User: The surface this nanobody covers is a stretch of strands and neighbouring loops, part hydrophobic and part charged, on a tRNA_anti-like protein from Flavobacterium.

The target sequence is MKKSFKIGLIGLLLVAVAGYFGYRYVYHSERRDVQKEAAAFTLKALDLHQAFVANTEKANATYLEKATEVSGTVTATEGNQLILDEKVVCISQTPLTTKVGAKVTVKGRVIGYDDFLDEIKMDQCTLIP

The starting nanobody is EVQLVESGGGVVQPGGSLRLSCAASGFAISKYRMYWYRQAAGIERELIAAILLDGKTAYVDSVKGRFTISRDNSENTMYLQMNSLRAEDTGLYYCAREDPDKVVPGGRTADIWGQGTLVTVSS

A model of the two together, with the target as the first chain:
Amino acid sequence: MKKSFKIGLIGLLLVAVAGYFGYRYVYHSERRDVQKEAAAFTLKALDLHQAFVANTEKANATYLEKATEVSGTVTATEGNQLILDEKVVCISQTPLTTKVGAKVTVKGRVIGYDDFLDEIKMDQCTLIP
Amino acid sequence: EVQLVESGGGVVQPGGSLRLSCAASGFAISKYRMYWYRQAAGIERELIAAILLDGKTAYVDSVKGRFTISRDNSENTMYLQMNSLRAEDTGLYYCAREDPDKVVPGGRTADIWGQGTLVTVSS
Repeated sequence: MKKSFKIGLIGLLLVAVAGYFGYRYVYHSERRDVQKEAAAFTLKALDLHQAFVANTEKANATYLEKATEVSGTVTATEGNQLILDEKVVCISQTPLTTKVGAKVTVKGRVIGYDDFLDEIKMDQCTLIP
Repeated sequence: EVQLVESGGGVVQPGGSLRLSCAASGFAISKYRMYWYRQAAGIERELIAAILLDGKTAYVDSVKGRFTISRDNSENTMYLQMNSLRAEDTGLYYCAREDPDKVVPGGRTADIWGQGTLVTVSS
């Protein structure tokens, strides 16, 4: 087997290993355990959305990085995310077991407002019984 | 194999129209948020249009009213109808699929890109 082929194969493996550890670091790194925190806020998805629309700077100061419980109707699901009332995108570390049309409460961390899509983003989300 | 292939670019006069296509393979276009980006020479790629899981659309102000994003789930293809084209619309146009596993504050990520289709608006 030619030396250049072996070097190319090693390079491909290193890229794959780096990609795996980078993915693992982002996905599984030690982080704040939002689920163990008491929620700083509990409100409806549409009220959270309205707070950001009315004054984005004030809403960022109030909600960013806060453990928040948000209730609403599931309007879309995909893999590890669901959307409440078309306005709150909830991303979890594991698949969320729910269906479109369900009325749920989600606990997660508010991470930002996307004014282009008009959506609030939350991560580390779980469904609250 | 997961792929996006753009087509429909070309040379058009100001005020003209073009329809771009973005054919997807290896995944169902209906299950992802999909985007159109454009890149003028020497400038970073800019997001210009999005179509969401529920079919809702969004546009940047510079194309709003002139461009229409749509998709045909039976053909697994997304489209960008571009009307009233201007010289500043010249650039390389890319379709992209949102990365469903990554979240960035106030932003969007894409994991699959097409190679782009060139649109030139000149008299």

How do they meet?

Reply: All structures and binding outcomes here are computed, with no experiment behind them. Numbering runs sequentially along each chain, without an antibody scheme.

The binder's Leu47, Ala58 and Val60 gather around Phe116 on a target loop, and its Leu52 rests on target Leu117. Binder Arg33 and Arg108 form salt bridges with target Glu119 and Asp114, respectively.

User: Characterise the effect of asparagine in place of the binder's Arg33, with tyrosine in place of Val103.

Reply: Neutral: predicted binding is about the same. In CDR1, Asn33 gives up the bridge to target Glu119 but also removes a positive charge near target Lys121, which may compensate. In CDR3, valine touches target Ile91, Ile111 and Lys121, whereas tyrosine keeps only Ile111. Binder Gly107 also loses its backbone hydrogen bond to Lys121. The start remains the working design.

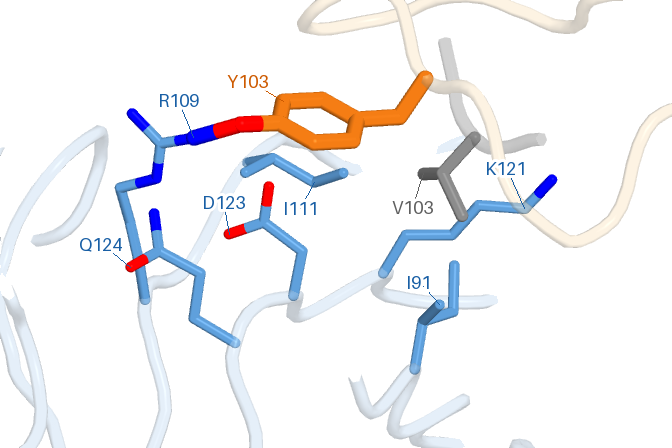
Tyrosine (orange) in place of Val103 (gray), with target residues in blue, including Ile91, Ile111 and Lys121. Each close-up shows one of several predicted models, with close polar atoms joined by dashes; the text follows the consensus of the predictions, so the two can differ.

User: What happens with serine in place of both Ala50 and Pro100?

Reply: Predicted binding gets weaker. Ala50 in CDR2 only grazes target Phe116 and Leu117, as Pro100 in CDR3 does target Gln81. The variant cannot be placed reliably, so contacts offer no explanation.

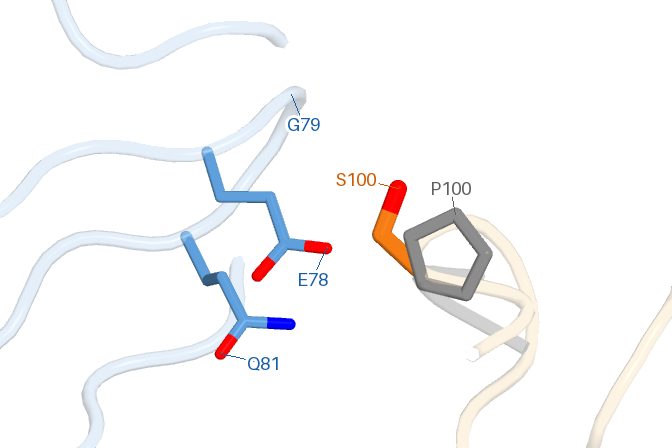
Serine in place of Pro100, with target Glu78 and Gln81.

User: What is the net effect of tyrosine in place of Lys31 and histidine in place of Arg108?

Reply: Essentially none is predicted. Tyr31 in CDR1 loses most of lysine's contact with target Glu78, which now meets binder Leu53 and lies near the like-charged binder Glu98. His108 in CDR3 stays against target Phe116 and Leu117 and trades the Asp114 salt bridge for a hydrogen bond and packing, perhaps an adequate substitute.

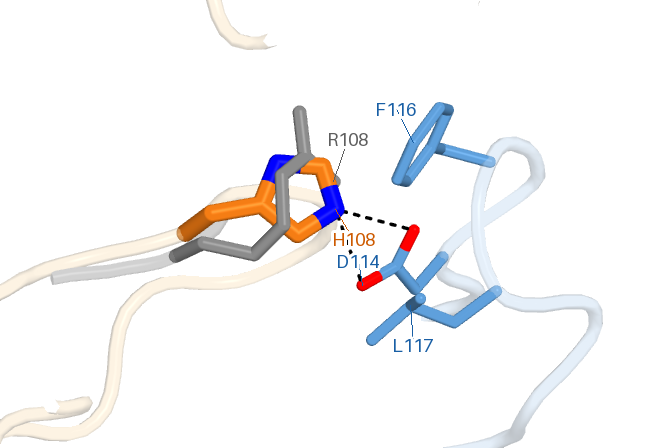
Histidine in place of Arg108, with target Asp114, Phe116 and Leu117.

User: Would tyrosine in place of both Ala50 and Val103 improve the working design?

Reply: No, a setback is predicted. With no dependable bound structure, the new contacts are unknown. Tyr103 also appears in an earlier, neutral design, so suspicion falls on Tyr50, which may crowd target Phe116 and Leu117.

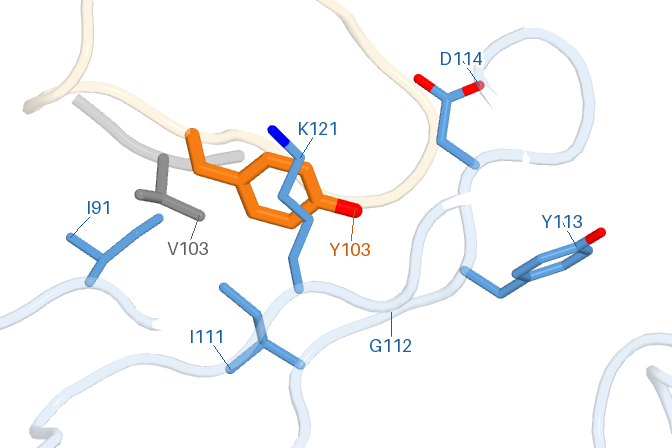
Tyrosine in place of Val103, with target Ile91, Ile111 and Lys121.

User: What would you expect from phenylalanine in place of Leu53 and arginine in place of Lys56?

Reply: Much stronger predicted binding, and this becomes the working design. Both swaps lie in CDR2. Leucine touches only target Ala76, while the ring also reaches Glu78 and Ile83. Lys56 sits near the like-charged target Lys87, whereas Arg56 hydrogen-bonds to the backbone of target Glu86, bridges to Glu119 and packs against both.

Binder Asp54 settles on target Ala76, and two more like-charge pairings disappear: binder Asp54 with target Glu86, and binder Arg33 with target Lys121. This design cannot divide the credit between its swaps.

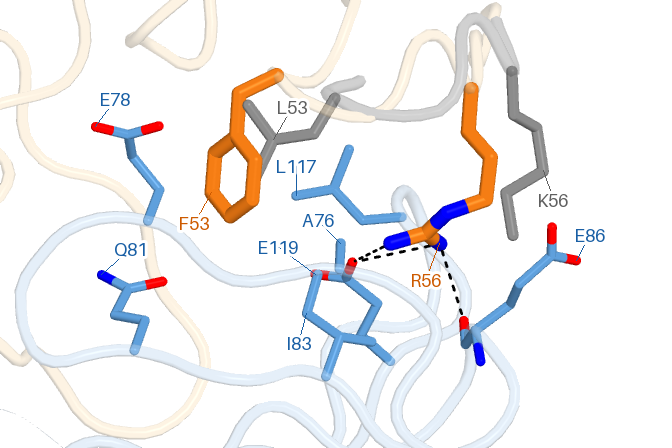
Phenylalanine in place of Leu53 and arginine in place of Lys56, with target Ala76, Glu78, Ile83, Glu86 and Glu119.

User: Is the interaction likely to be reinforced by isoleucine in place of Phe53 and methionine in place of Arg108?

Reply: No, it is predicted to be badly undermined. Ile53 keeps target Glu78 but loses Ala76 and Ile83. Met108 still lies against target Phe116 and Leu117 but has no charge to pair with Asp114. Either loss could outweigh a new contact between binder Pro105 and target Ile111.

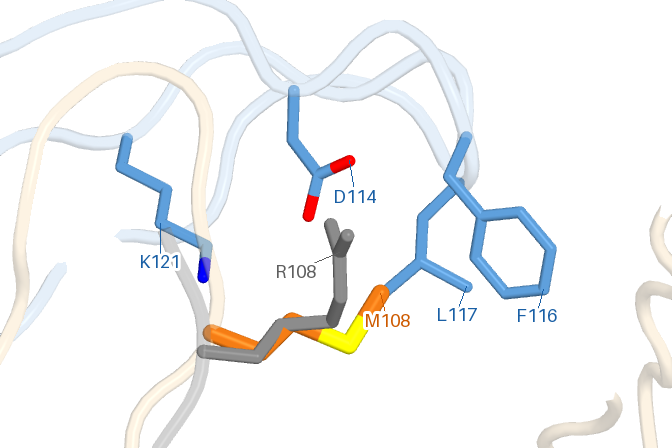
Methionine in place of Arg108, with target Asp114, Phe116 and Leu117.

User: How would you characterise leucine in place of Ala50?

Reply: Very unfavourable: modelled binding suffers greatly. Alanine touches target Phe116, and leucine adds Leu117. However, binder Arg108 loses its own contact with Leu117, and binder Arg33 again nears target Lys121. The extra bulk may disturb how the target loop sits.

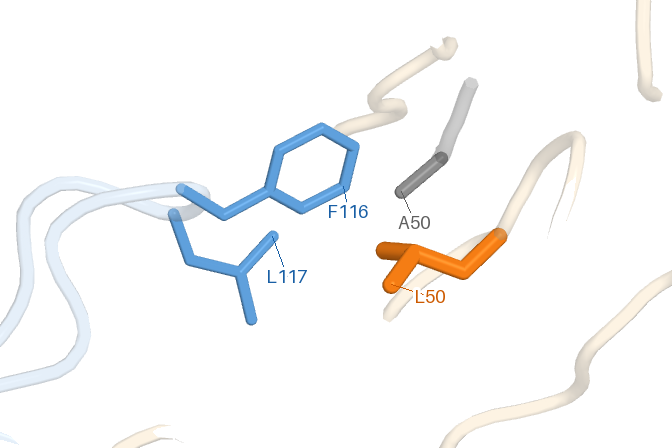
Leucine in place of Ala50, with target Phe116 and Leu117.

User: What if we go with leucine in place of Phe53 and isoleucine in place of Val103?

Reply: Predicted binding gets far weaker. Leu53 retains only target Ala76, while Ile103 keeps target Ile91 and Ile111 and adds Asp123. Binder Ala50 loses target Phe116, and binder Asp54 again approaches target Glu86. The missing ring is a plausible cause, though Ile103 may contribute.

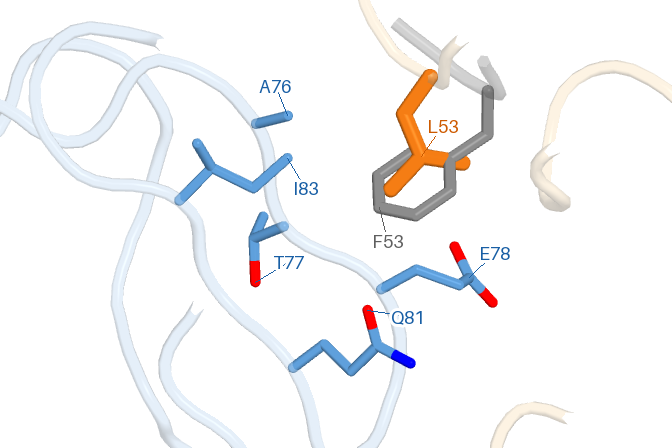
Leucine in place of Phe53, with target Ala76, Glu78 and Ile83.

User: What is the net result of glutamate in place of Arg56 and tyrosine in place of Gly107?

Reply: A large net loss in computed binding. No trustworthy arrangement emerges, but target Glu86 and Glu119, arginine's partners, would probably repel a glutamate. Tyrosine might also distort CDR3 where the glycine backbone bonds to target Lys121.

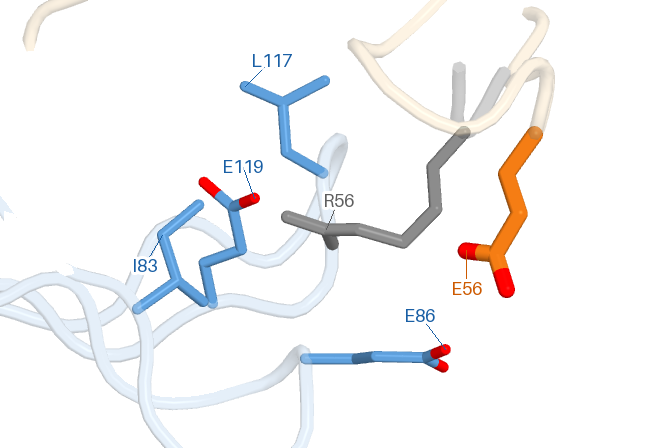
Glutamate in place of Arg56, with target Glu86 and Glu119.

User: Would tyrosine in place of Arg33 be an improvement?

Reply: Yes, a predicted improvement, and it joins the working design. The salt bridge to target Glu119 becomes a hydrogen bond, and the ring lies against both Glu119 and Leu117. Tyrosine seems to suit this boundary between polar and hydrophobic surface.

Binder Phe53 gains target Gln81, and binder Glu98 bridges to target Lys121. Meanwhile, binder Gly107 loses its bond to that lysine, and binder Val103 leaves target Ile91.

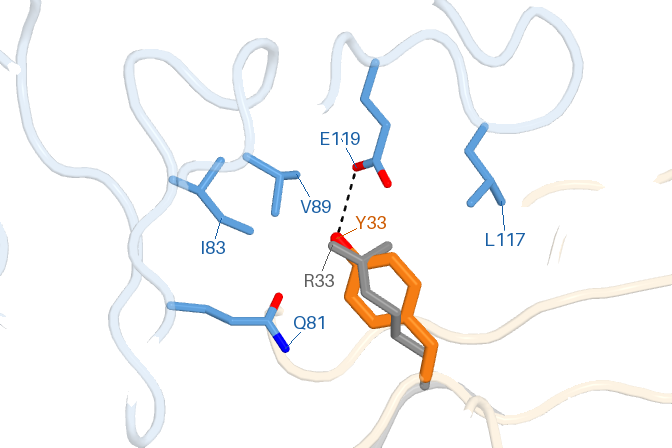
Tyrosine in place of Arg33, with target Leu117 and Glu119.

User: What should glutamine in place of Lys31 do to binding strength?

Reply: Probably nothing, by the prediction. Both side chains rest on target Glu78 without a salt bridge, suggesting that lysine's charge adds little here. Lys31 stays.

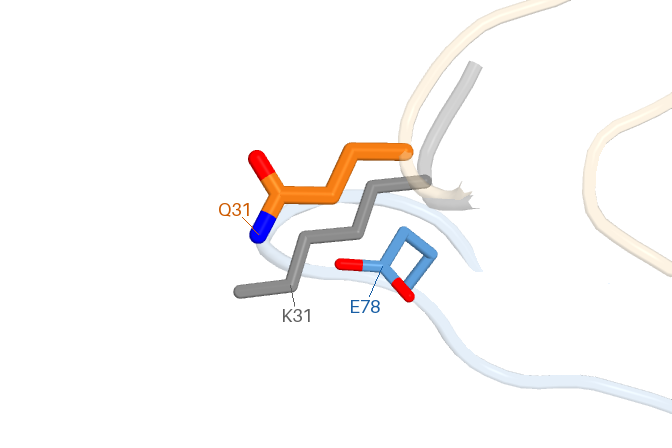
Glutamine in place of Lys31, with target Glu78.

User: Are arginine in place of Tyr35 and leucine in place of Ala50 likely to reinforce the interaction?

Reply: No, they are expected to undermine it severely. Tyr35 in CDR1 only brushes target Leu117. Arg35 bridges to target Asp114 but sits near the positive Lys121, and binder Arg108 loses its own bridge to Asp114. Leu50 again adds target Leu117 to Phe116. Since that swap fares badly alone, arginine's share is unclear.

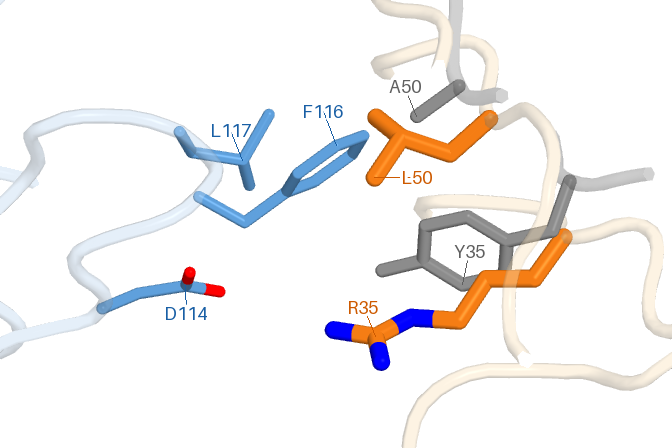
Arginine in place of Tyr35 and leucine in place of Ala50, with target Asp114, Phe116 and Leu117.

User: Characterise the effect of tyrosine in place of Arg56.

Reply: Unfavourable: predicted binding falls sharply. Tyrosine gives up target Glu86 and Glu119 to lie against Leu117 and hydrogen-bond to its backbone. Binder Val103 regains target Ile91, but binder Tyr33 stops packing against Glu119, and binder Glu98 loses its bridge to target Lys121. A neutral ring appears a poor substitute beside two acidic residues.

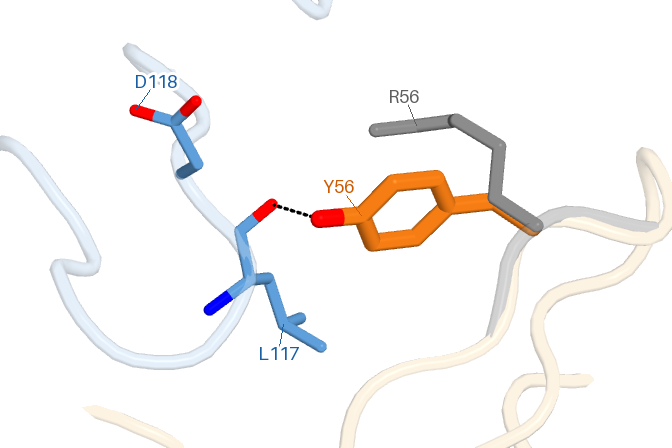
Tyrosine in place of Arg56, with the old binder laid onto the new pose and target Leu117 and Asp118 drawn.

User: And what happens with glycine in place of Arg56?

Reply: Modelled binding gets much weaker. Glycine makes no lasting contact, so the links to target Glu86 and Glu119 vanish. With no other contacts changing, this points to the arginine side chain itself, though added flexibility could also matter.

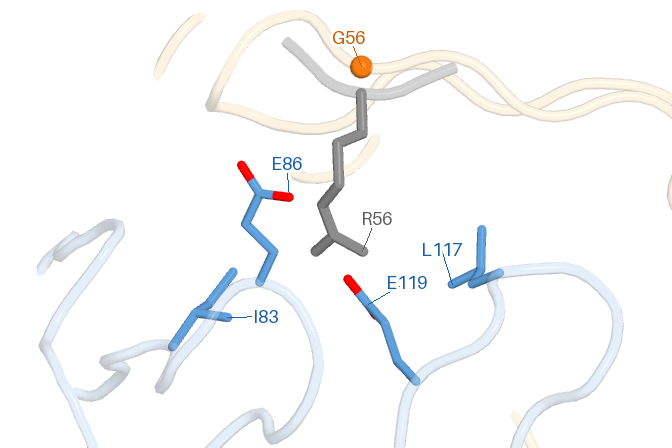
Glycine in place of Arg56, with target Glu86 and Glu119.

User: What is the net effect of arginine in place of Lys31 and isoleucine in place of Ala110?

Reply: A net gain in predicted binding, and both enter the working design. Arg31 keeps the packing on target Glu78 and adds the salt bridge that lysine lacks. Binder Arg56 now packs against target Glu119, and binder Val103 against target Ile91 and Lys121. Position 110 in CDR3 has no stable target contact either way, so the bridge is the likelier explanation, but isoleucine could help indirectly.

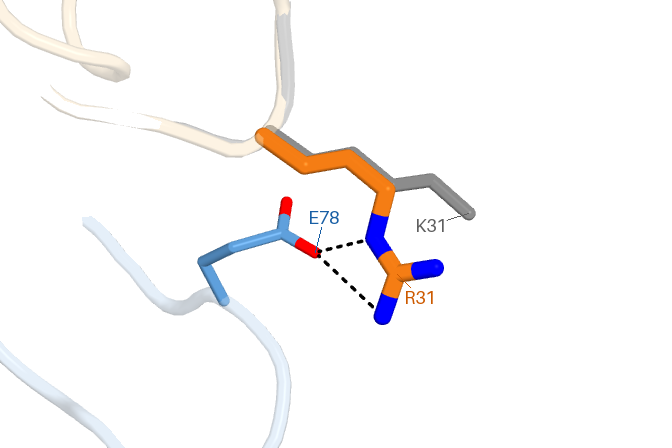
Arginine in place of Lys31, with target Glu78.

User: Would isoleucine in place of Tyr33 and arginine in place of Tyr59 improve on that?

Reply: No, a major setback is predicted. Ile33 keeps target Leu117 but loses the packing and hydrogen bond with Glu119. Binder Arg56 also stops packing against Glu119, and binder Val103 against target Lys121. Position 59 in CDR2 only skims target Phe116 before and after, which suggests, without proving, that position 33 matters more.

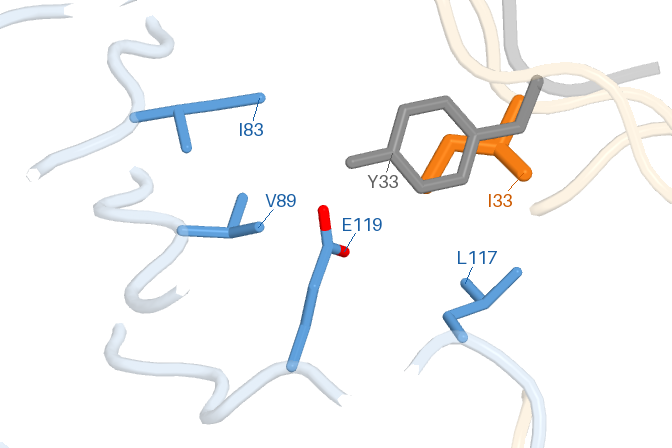
Isoleucine in place of Tyr33, with target Leu117 and Glu119.

User: What do you expect from methionine in place of Ala50?

Reply: Far weaker binding, according to the prediction. Like leucine, methionine touches target Leu117 as well as Phe116. The contacts alone do not explain the loss, but limited room would fit every swap at this position.

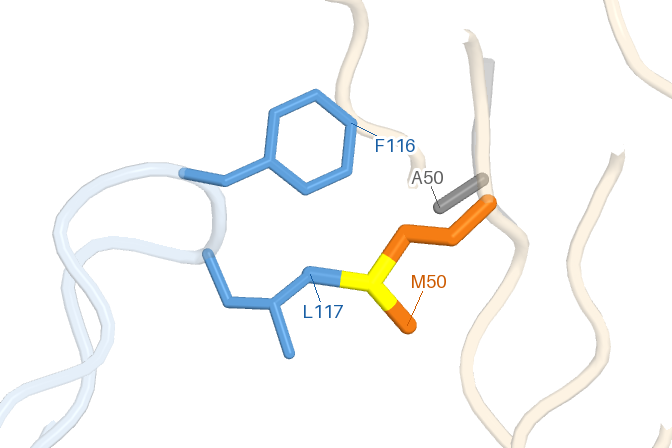
Methionine in place of Ala50, with target Phe116 and Leu117.

User: Which design ranks best overall?

Reply: The one carrying Arg31, Tyr33, Phe53, Arg56 and Ile110. Its predicted binding is far better than the start's, and its interface is modelled with confidence.

Its sequence is EVQLVESGGGVVQPGGSLRLSCAASGFAISRYYMYWYRQAAGIERELIAAILFDGRTAYVDSVKGRFTISRDNSENTMYLQMNSLRAEDTGLYYCAREDPDKVVPGGRTIDIWGQGTLVTVSS

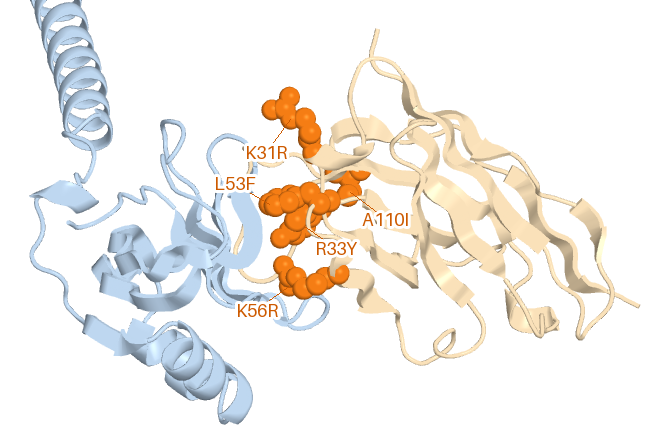
The whole final complex, with the target pale blue, the binder pale orange and side chains that differ from the start as orange spheres.

User: What does this target want from a binder?

Reply: The predictions favor partners for its acidic residues: binder Arg56 for target Glu86 and Glu119 most clearly, and probably Arg31 for target Glu78 and Arg108 for target Asp114, although histidine may serve at 108. They favor tyrosine at 33, which both packs and hydrogen-bonds, and apparently phenylalanine at 53, spread over target Glu78, Gln81 and Ile83.

Hydrophobic contacts complete the interface. Binder Leu47, Ala50, Ala58 and Val60 surround target Phe116, binder Leu52 meets target Leu117, and binder Val103 and Pro105 cover target Ile111.

The predictions argue against anything larger than alanine at 50 and against replacing Arg56. Less directly, since those swaps come in pairs, they also discourage trading the rings at 33 and 53 for aliphatic side chains.